Residue-level effects of substitutions in a helical minibinder modelled against a DUF3861 family protein

The target was a DUF3861 family protein from Desulfovibrionaceae, and the binder a helical chain of 91 residues. The site posed a mixed chemical problem. Its helices offered leucine, alanine, methionine and phenylalanine side chains, which favor apolar partners, but lysines and arginines were scattered among them and call for acidic ones. A flexible start and a loop carrying histidine and aspartate lay at one edge. A binder therefore had to bury greasy surface without leaving charges unpaired. The structures were computed, and so were the outcomes: each reflects how a structure prediction model scored the interface, and no experiment has confirmed any of them.

Target sequence: MTKHSYTVTVDEAGEAGRRLVFPMHSHDDIMLLAEKAGADDPNNLRLLLGVKLLGGILLEDRDDPLYTNFRHHFAAFMQAIKARRKQDQPQTAP

Starting binder sequence: LARYLSEKYRDPAEFAVLLANDIIYYAVVRNDDEAIEMLEEIDFDDDEQAYMYEYILENYRDALRRAIRRSPRLRRFFRRLRRAARRVAAQ

Folding the sequences together gives this model.
Amino acid sequence: MTKHSYTVTVDEAGEAGRRLVFPMHSHDDIMLLAEKAGADDPNNLRLLLGVKLLGGILLEDRDDPLYTNFRHHFAAFMQAIKARRKQDQPQTAP
Amino acid sequence: LARYLSEKYRDPAEFAVLLANDIIYYAVVRNDDEAIEMLEEIDFDDDEQAYMYEYILENYRDALRRAIRRSPRLRRFFRRLRRAARRVAAQ
Repeated sequence: MTKHSYTVTVDEAGEAGRRLVFPMHSHDDIMLLAEKAGADDPNNLRLLLGVKLLGGILLEDRDDPLYTNFRHHFAAFMQAIKARRKQDQPQTAP
Repeated sequence: LARYLSEKYRDPAEFAVLLANDIIYYAVVRNDDEAIEMLEEIDFDDDEQAYMYEYILENYRDALRRAIRRSPRLRRFFRRLRRAARRVAAQ
């Protein structure tokens, strides 16, 4: 099983130029998923990265009470994401 | 089995499975009942289930073999995927 190692960097624009850097380890090929989501809309990338960052934490820290009731909502949100993508399929739009 | 999906539906099925792969990993490799429950809550259609069936066999085969011996819930879930894959192949 391939484990991917990423570095997440947030660079503040302008002369202040502050930088946040942290590692992200994942069982997902996030680069491939980003390609399939379409990189021409930055909200697609923000959504996918957000889902994968949060999903990794809540799955890894399964006993953390912060996430106890959220897992159901997270699964429902993933359902909504995939349902939105299917809206471009012709079988449902006469 | 994936070769029976039309090009029109393959990309959405692949996207859905790749999006859910972290949950699939925990369900199959870690045998995590809450991850299995999350997969059961997501409404996967037949094309998505067929893709997931092949994806698990391609990426998690050894872990799946171990997990289904210990988890009746995962075994039932995987049988559902197999049935969907066979329905898609029969179309």

Each design below was built on the template, meaning the best-ranked binder up to that point, beginning with the starting sequence.

The design A16L/L19M altered two positions on the binder's first helix. It ranked far worse than the template, which was kept. In the template, Ala16 packed against the target's Lys82, while Leu19 packed against the target's Met78 and Ile81 and its backbone hydrogen-bonded to Lys52. With both substitutions the binder could no longer be placed with confidence. The bulk added at position 16 may have been hard to fit beside Lys82.

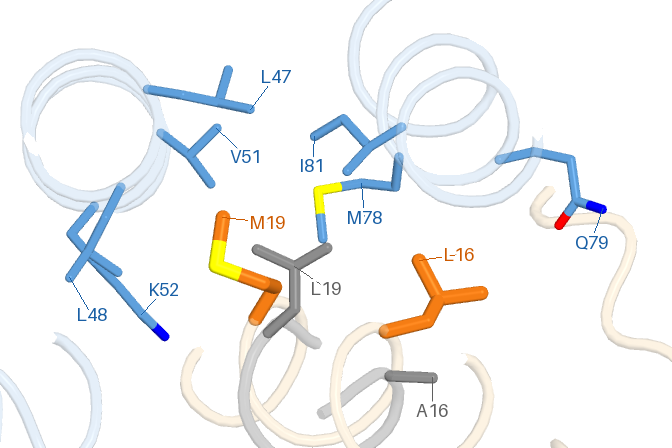
Close-up of A16L/L19M near target residues Lys52, Met78 and Ile81, with the old side chains gray, the new ones orange and the target's residues blue. Here and below, any dashes link polar atoms that lie close in one sampled model; the text follows the consensus of the predictions, so the two can differ.

D11E/M38F lengthened an acid on helix 1 and put an aromatic ring on helix 2. It ranked level with the template, which stayed unchanged. Asp11 had no lasting target contact, whereas Glu11 formed a salt bridge with the target's Arg85. Met38 had packed on the target's Arg71, and Phe38 also reached Phe74 and Ala75. The binder's Phe15 lost Ile81 and its Asp32 lost packing on Arg62, which may have offset these gains.

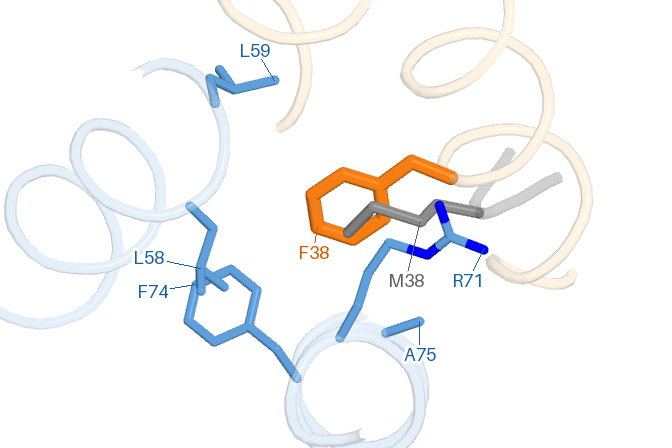
Close-up of M38F with target residues Leu58, Arg71, Phe74 and Ala75.

I23V/E34P trimmed a side chain on helix 1 and replaced an acid on helix 2 with proline. The design ranked higher and became the template. Val23 kept the packing of Ile23 on the target's Met78. Glu34 had formed salt bridges with the target's Arg62 and Arg71; Pro34 gave these up but packed against both arginines. Elsewhere, the binder's Met38 gained Leu58 and its Glu48 lost a salt bridge with Lys86. The contacts alone do not explain the improvement.

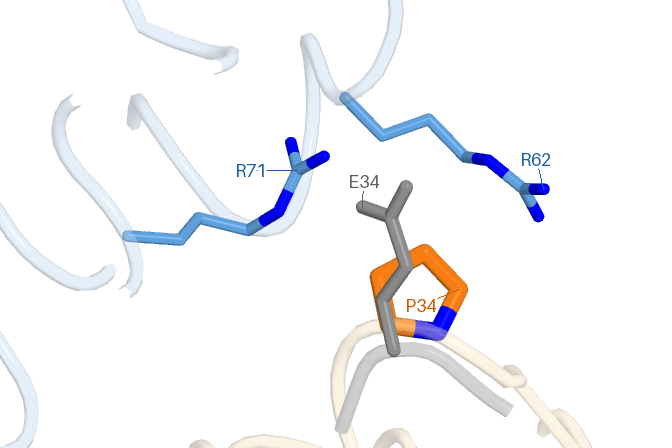
Close-up of E34P beside target residues Arg62 and Arg71.

M38V/D45S shortened an apolar side chain on helix 2 and removed a charge from the following loop. It was inferior by the score, and the template stood. Met38 had packed on the target's Leu58, Arg71 and Phe74, while Val38 kept Arg71, gained Ala75 and lost the other two. Asp45 had paired with the target's Lys86; Ser45 only grazed it, although the binder's Glu48 picked up that salt bridge. Valine's smaller size probably reduced the apolar contact.

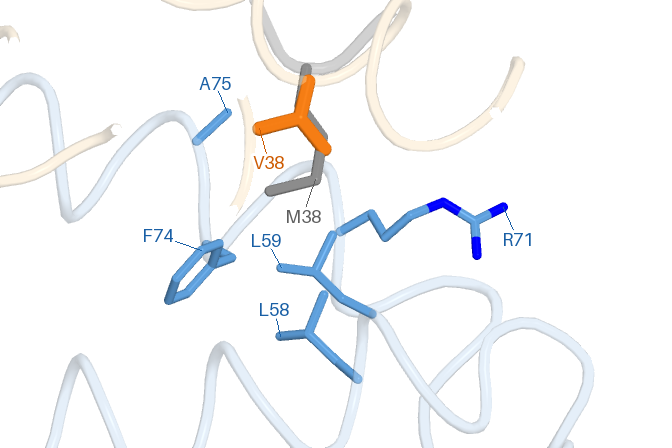
Close-up of M38V with target residues Leu58, Arg71, Phe74 and Ala75.

E14K/Y25H reversed a charge and exchanged one ring for another, both on helix 1. It was predicted to weaken binding greatly and was not carried forward. Glu14 had packed on the target's Lys36 and formed a salt bridge with it, but Lys14 made no lasting contact. Tyr25 had packed on the target's Met1 and His27, and His25 kept only His27. Two positive charges facing each other at Lys14 and Lys36 would be expected to repel.

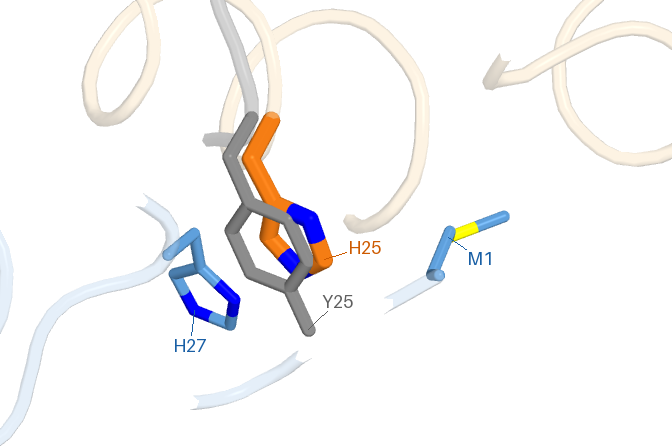
Close-up of Y25H with target residues Met1 and His27.

F15N/D32I placed a polar side chain on helix 1 and an apolar one in the loop before helix 2. The design ranked far below the template, which was retained. Phe15 had packed on the target's Leu33, Ala37, Ile81 and Arg85, and Asp32 had formed a salt bridge with the target's Arg62. No reliable placement emerged after the change. Small, polar asparagine is probably a poor replacement for phenylalanine among those apolar neighbors.

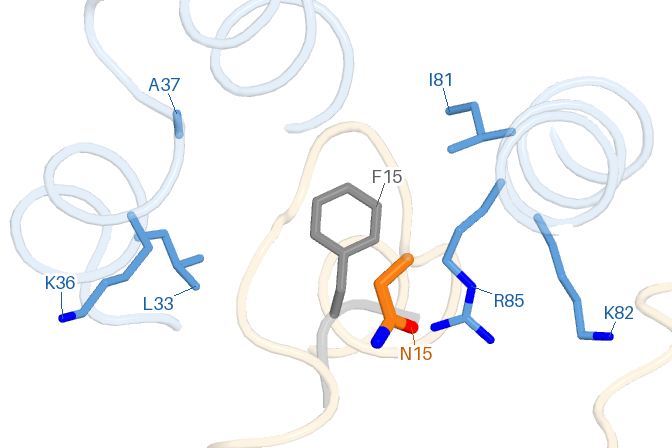
Close-up of F15N with target residues Leu33, Ala37, Ile81 and Arg85.

L1M/K8R/V23I/V29T made four modest exchanges, one at the binder's first residue and three along helix 1. It ranked far worse, leaving the template in place. Leu1 and Lys8 had no steady target contact, Val23 packed on the target's Met78, and Val29 packed on the target's Met1. The model lost confidence in where the combined variant sat. Nothing in the earlier contacts accounts for so large a drop.

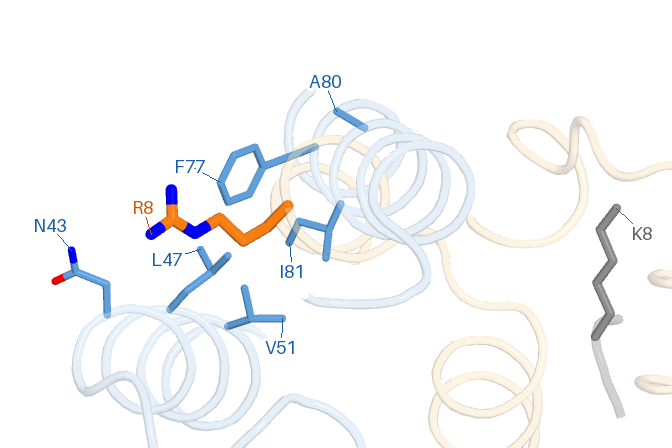
Close-up of K8R, with the variant laid onto the earlier design's pose, near target residues Asn43, Leu47 and Ile81.

D11S/A16I/L18F/Y25R changed four positions on helix 1. By the score it was far inferior, so the template did not change. Asp11 had a salt bridge with the target's Arg85 and a hydrogen bond to Gln89; Ala16 packed on Lys82; Leu18 packed on Leu32 and Lys36, with its backbone hydrogen-bonded to Lys52; Tyr25 packed on Met1 and His27. The variant's position became uncertain. Losing the acid opposite Arg85 may have contributed, but the four effects cannot be separated.

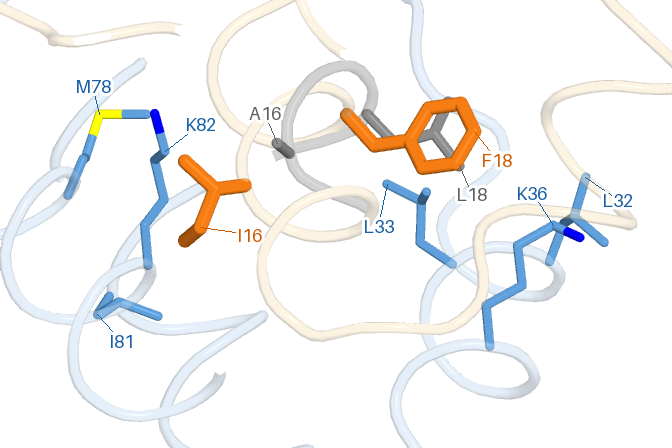
Close-up of L18F/A16I with target residues Leu32, Lys36 and Lys82.

P12A/E41M replaced a proline on helix 1 and an acid on helix 2. It ranked better and was carried forward as the template. Pro12 had only brushed the target's Arg85, Lys86 and Gln89, while Ala12 packed on Lys86. Glu41 had packed on the target's His72 and hydrogen-bonded to it; Met41 lost that bond but packed on both His72 and Ala75. The backbone hydrogen bond from the binder's Leu18 to Lys52 also disappeared. Methionine's apolar chain plausibly suited Ala75 better than a charge did.

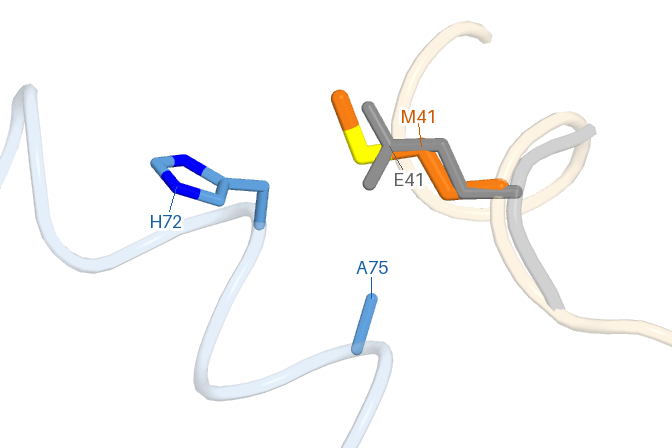
Close-up of E41M with target residues His72 and Ala75.

F15I/Y26S/M38E/D43E altered two aromatic positions on helix 1, one apolar position on helix 2 and an acid in the next loop. It ranked far lower, and the template remained. Phe15 had packed on a group including the target's Leu33, Ala37 and Ile81; Tyr26 on Leu59 and Glu60; Met38 on Leu58, Arg71 and Phe74. The backbone of Asp43 had hydrogen-bonded to Gln79 and Lys82. No dependable pose survived, perhaps because two rings were replaced by smaller side chains.

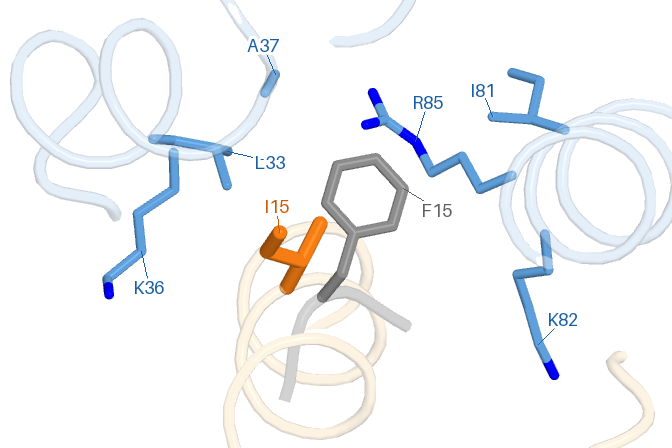
Close-up of F15I with target residues Leu33, Ala37, Ile81 and Arg85.

L19D/D62E put an acid on helix 1 and lengthened another on helix 4. The model expected much weaker binding, and the template was kept. Leu19 had packed on the target's Met78 and Ile81, with its backbone hydrogen-bonded to Lys52. Asp19 instead formed a salt bridge with Lys52, but lay near the target's Asp28 as the whole pose shifted. The binder's Asp11 lost Arg85 and its Phe15 lost Leu33. Position 62 touched nothing steadily either way. Like charges at Asp19 and Asp28 may have been unfavorable.

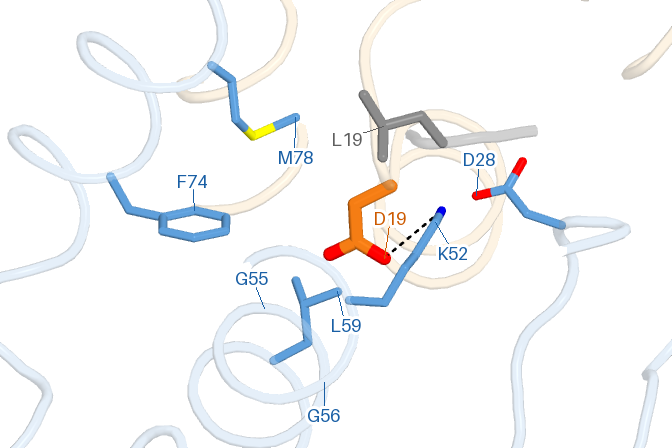
Close-up of L19D, with the old binder laid onto the new pose, near target residues Asp28, Lys52 and Met78.

E7L/L19D/A20I/D43N combined three changes on helix 1 with one in the loop after helix 2. It also ranked far worse than the template, which was unchanged. Asp19 again paired with the target's Lys52 near Asp28 in a shifted pose, without Leu19's packing on Met78 and Ile81. Position 7 had no steady contact before or after, Ile20 barely reached Asp28, and Asn43 kept the backbone hydrogen bonds to Gln79 and Lys82. The binder's Asp11 lost its salt bridge with Arg85. The like charges near Asp28 may again have counted against the design.

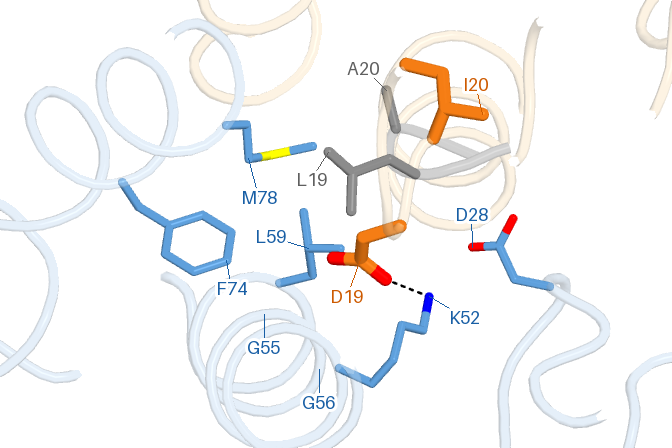
Close-up of L19D/A20I with target residues Asp28, Lys52 and Met78.

Y9Q/L19D/I42L/Y60A changed two positions on helix 1, one on helix 2 and one in a later loop. It was superior by the score and became the template. Asp19 kept the backbone hydrogen bond to the target's Lys52 and formed salt bridges with Lys52 and Arg85, in place of Leu19's packing on Met78 and Ile81. Leu42 packed on Met78 and Gln79, gained a backbone hydrogen bond to Lys82 and lost Ala75. Gln9 lightly touched Thr92 and Pro94, while Ala60 largely lost Tyr60's packing on Met1. The acid's two basic partners may have helped, but no variant isolated it.

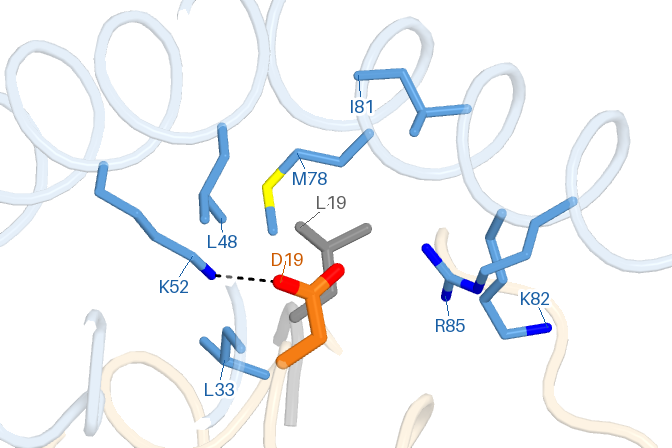
Close-up of L19D with target residues Lys52, Met78, Ile81 and Arg85.

K8Y/F15M/I24V/D43E covered three helix 1 positions and the loop after helix 2. It ranked worse, and the template was retained. Phe15 had packed on the target's Leu33, Lys36, Ala37 and Arg85; Met15 kept only the first two. Tyr8 touched the target lightly, as Lys8 had, Val24 still packed on Met1, and Glu43 preserved the contacts with Gln79 and Lys82. The binder's Glu14 lost its salt bridge with Lys36. Losing the aromatic ring at position 15 may have reduced packing.

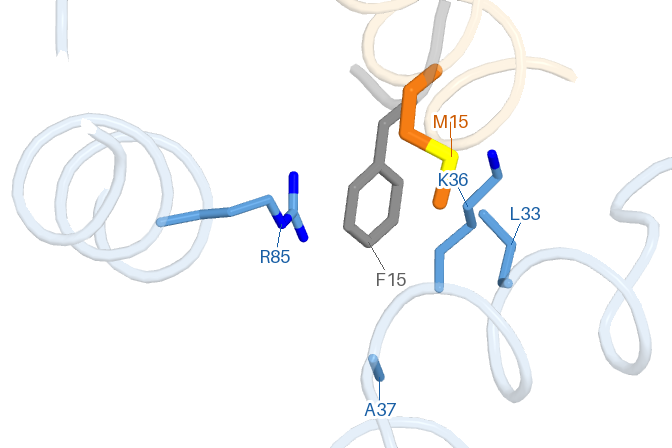
Close-up of F15M with target residues Leu33, Lys36, Ala37 and Arg85.

D19F/N21D exchanged an acid for a ring and an amide for an acid on helix 1. Its rank was essentially unchanged, so the template stayed. Asp19 had paired with the target's Lys52 and Arg85; Phe19 instead packed on Lys52, Met78 and Ile81, keeping the backbone hydrogen bond to Lys52. Asn21 had hydrogen-bonded to the backbone of His27 and, through its own backbone, to Asp28; Asp21 packed on Met1 and His27 instead. Apolar packing by Phe19 may have compensated for the lost charge pairs.

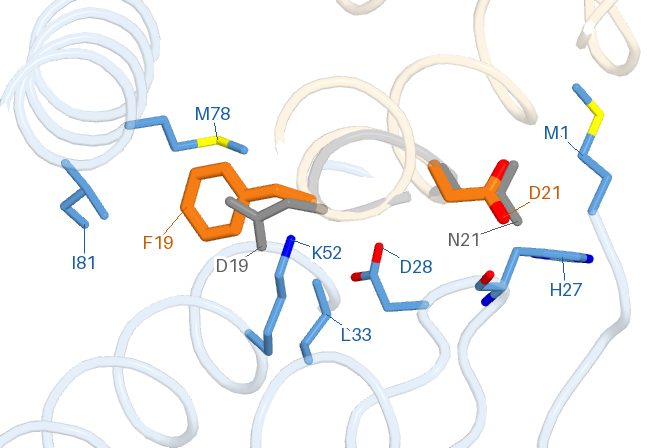
Close-up of D19F/N21D with target residues His27, Asp28, Lys52 and Met78.

F15Y/V29I added a hydroxyl to one helix 1 side chain and enlarged another. It ranked about equal to the template, which was not replaced. Tyr15 kept Phe15's packing on the target's Leu33, Lys36 and Arg85 but lost Ala37. Ile29, like Val29, scarcely met Met1. Retaining the aromatic ring probably preserved most of the packing at position 15.

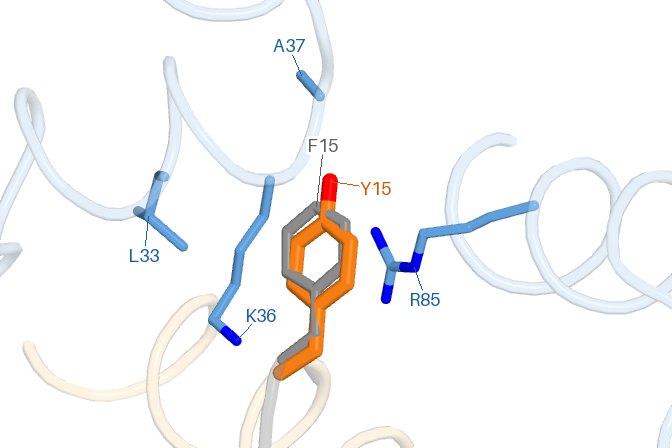
Close-up of F15Y with target residues Leu33, Lys36, Ala37 and Arg85.

F15M/L18F removed one ring from helix 1 and introduced another nearby. The design was predicted to weaken binding, and the template held. Met15 kept the target's Lys36 and Arg85 but lost Leu33 and Ala37. Leu18 had lightly touched several residues, whereas Phe18 packed on Leu32. The binder's Glu14 lost its salt bridge with Lys36, and its Pro34 lost Arg62. The new ring at position 18 apparently did not make up for these losses.

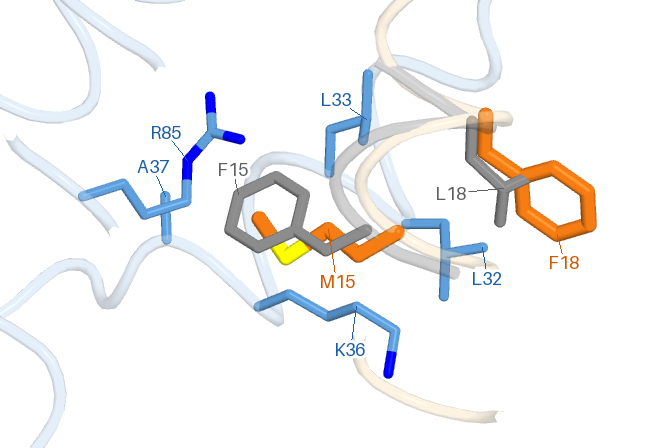
Close-up of F15M/L18F with target residues Leu32, Leu33, Lys36 and Ala37.

D11S/Y25F/L42I/F44M changed two helix 1 positions, one on helix 2 and one in the loop beyond. It ranked far worse and was not adopted. Asp11 had barely touched the target's Lys36; Tyr25 packed on Met1 and His27; Leu42 packed on Met78 and Gln79, with a backbone hydrogen bond to Lys82; Phe44 packed on Lys82. The variant had no trustworthy placement, and the earlier contacts do not show which change was responsible.

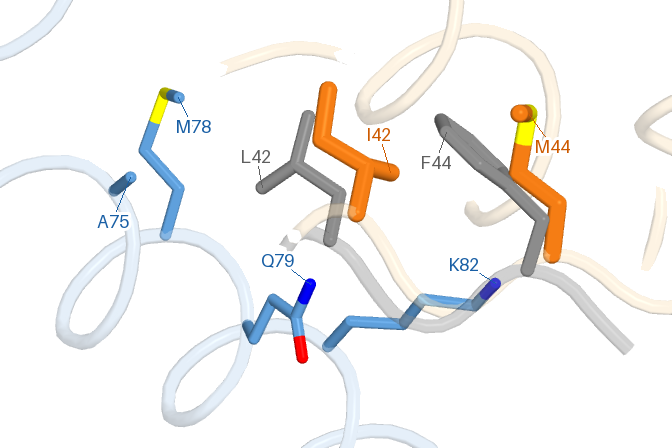
Close-up of L42I/F44M with target residues Met78, Gln79 and Lys82.

The best design overall was therefore Y9Q/L19D/I42L/Y60A, built on the earlier I23V/E34P and P12A/E41M. It ranked far better than the starting binder, and its interface was modelled with confidence.

Final binder sequence: LARYLSEKQRDAAEFAVLDANDVIYYAVVRNDDPAIEMLEMLDFDDDEQAYMYEYILENARDALRRAIRRSPRLRRFFRRLRRAARRVAAQ

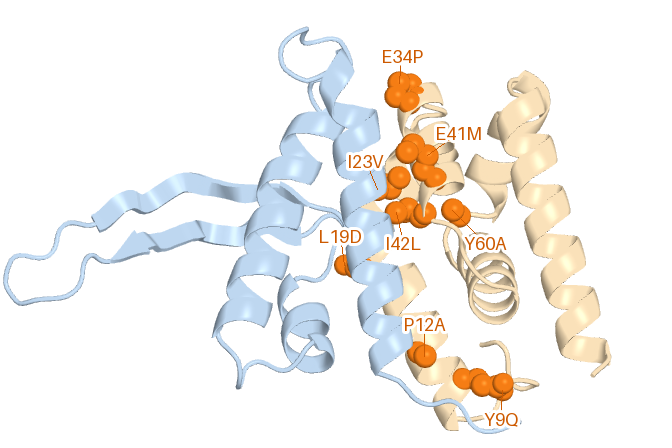
The whole final complex, with the target pale blue, the binder pale orange and the side chains that differ from the start shown as orange spheres.

Taken together, the predictions favored a binder that joined apolar packing to well-placed acids. Because every design changed at least two residues, these lessons remain provisional. Binder position 15 favored an aromatic ring against the target's Leu33, Lys36, Ala37 and Arg85: tyrosine held level, while designs with methionine, isoleucine or asparagine fell. Position 38 favored a large apolar side chain near Arg71, Phe74 and Ala75; phenylalanine held level, and designs with valine or glutamate lost ground. Methionine at 41 and leucine at 42 extended this surface in the best design.

Acids suited the basic rim: Glu14 opposite Lys36, Asp32 opposite Arg62, and Asp45 and Glu48 near Lys82 and Lys86. Position 19 depended on its surroundings, since aspartate appeared in both poor designs and the best one, and phenylalanine served about as well there. At the other edge, Tyr25 packed on Met1 and His27, and every design that replaced it fell sharply, always alongside other changes. The predictions advise against a lysine facing Lys36, an acid drawn close to Asp28, and small or polar replacements at position 15. Larger side chains at position 16, beside Lys82, also deserve caution, as both designs carrying them lost a confident pose.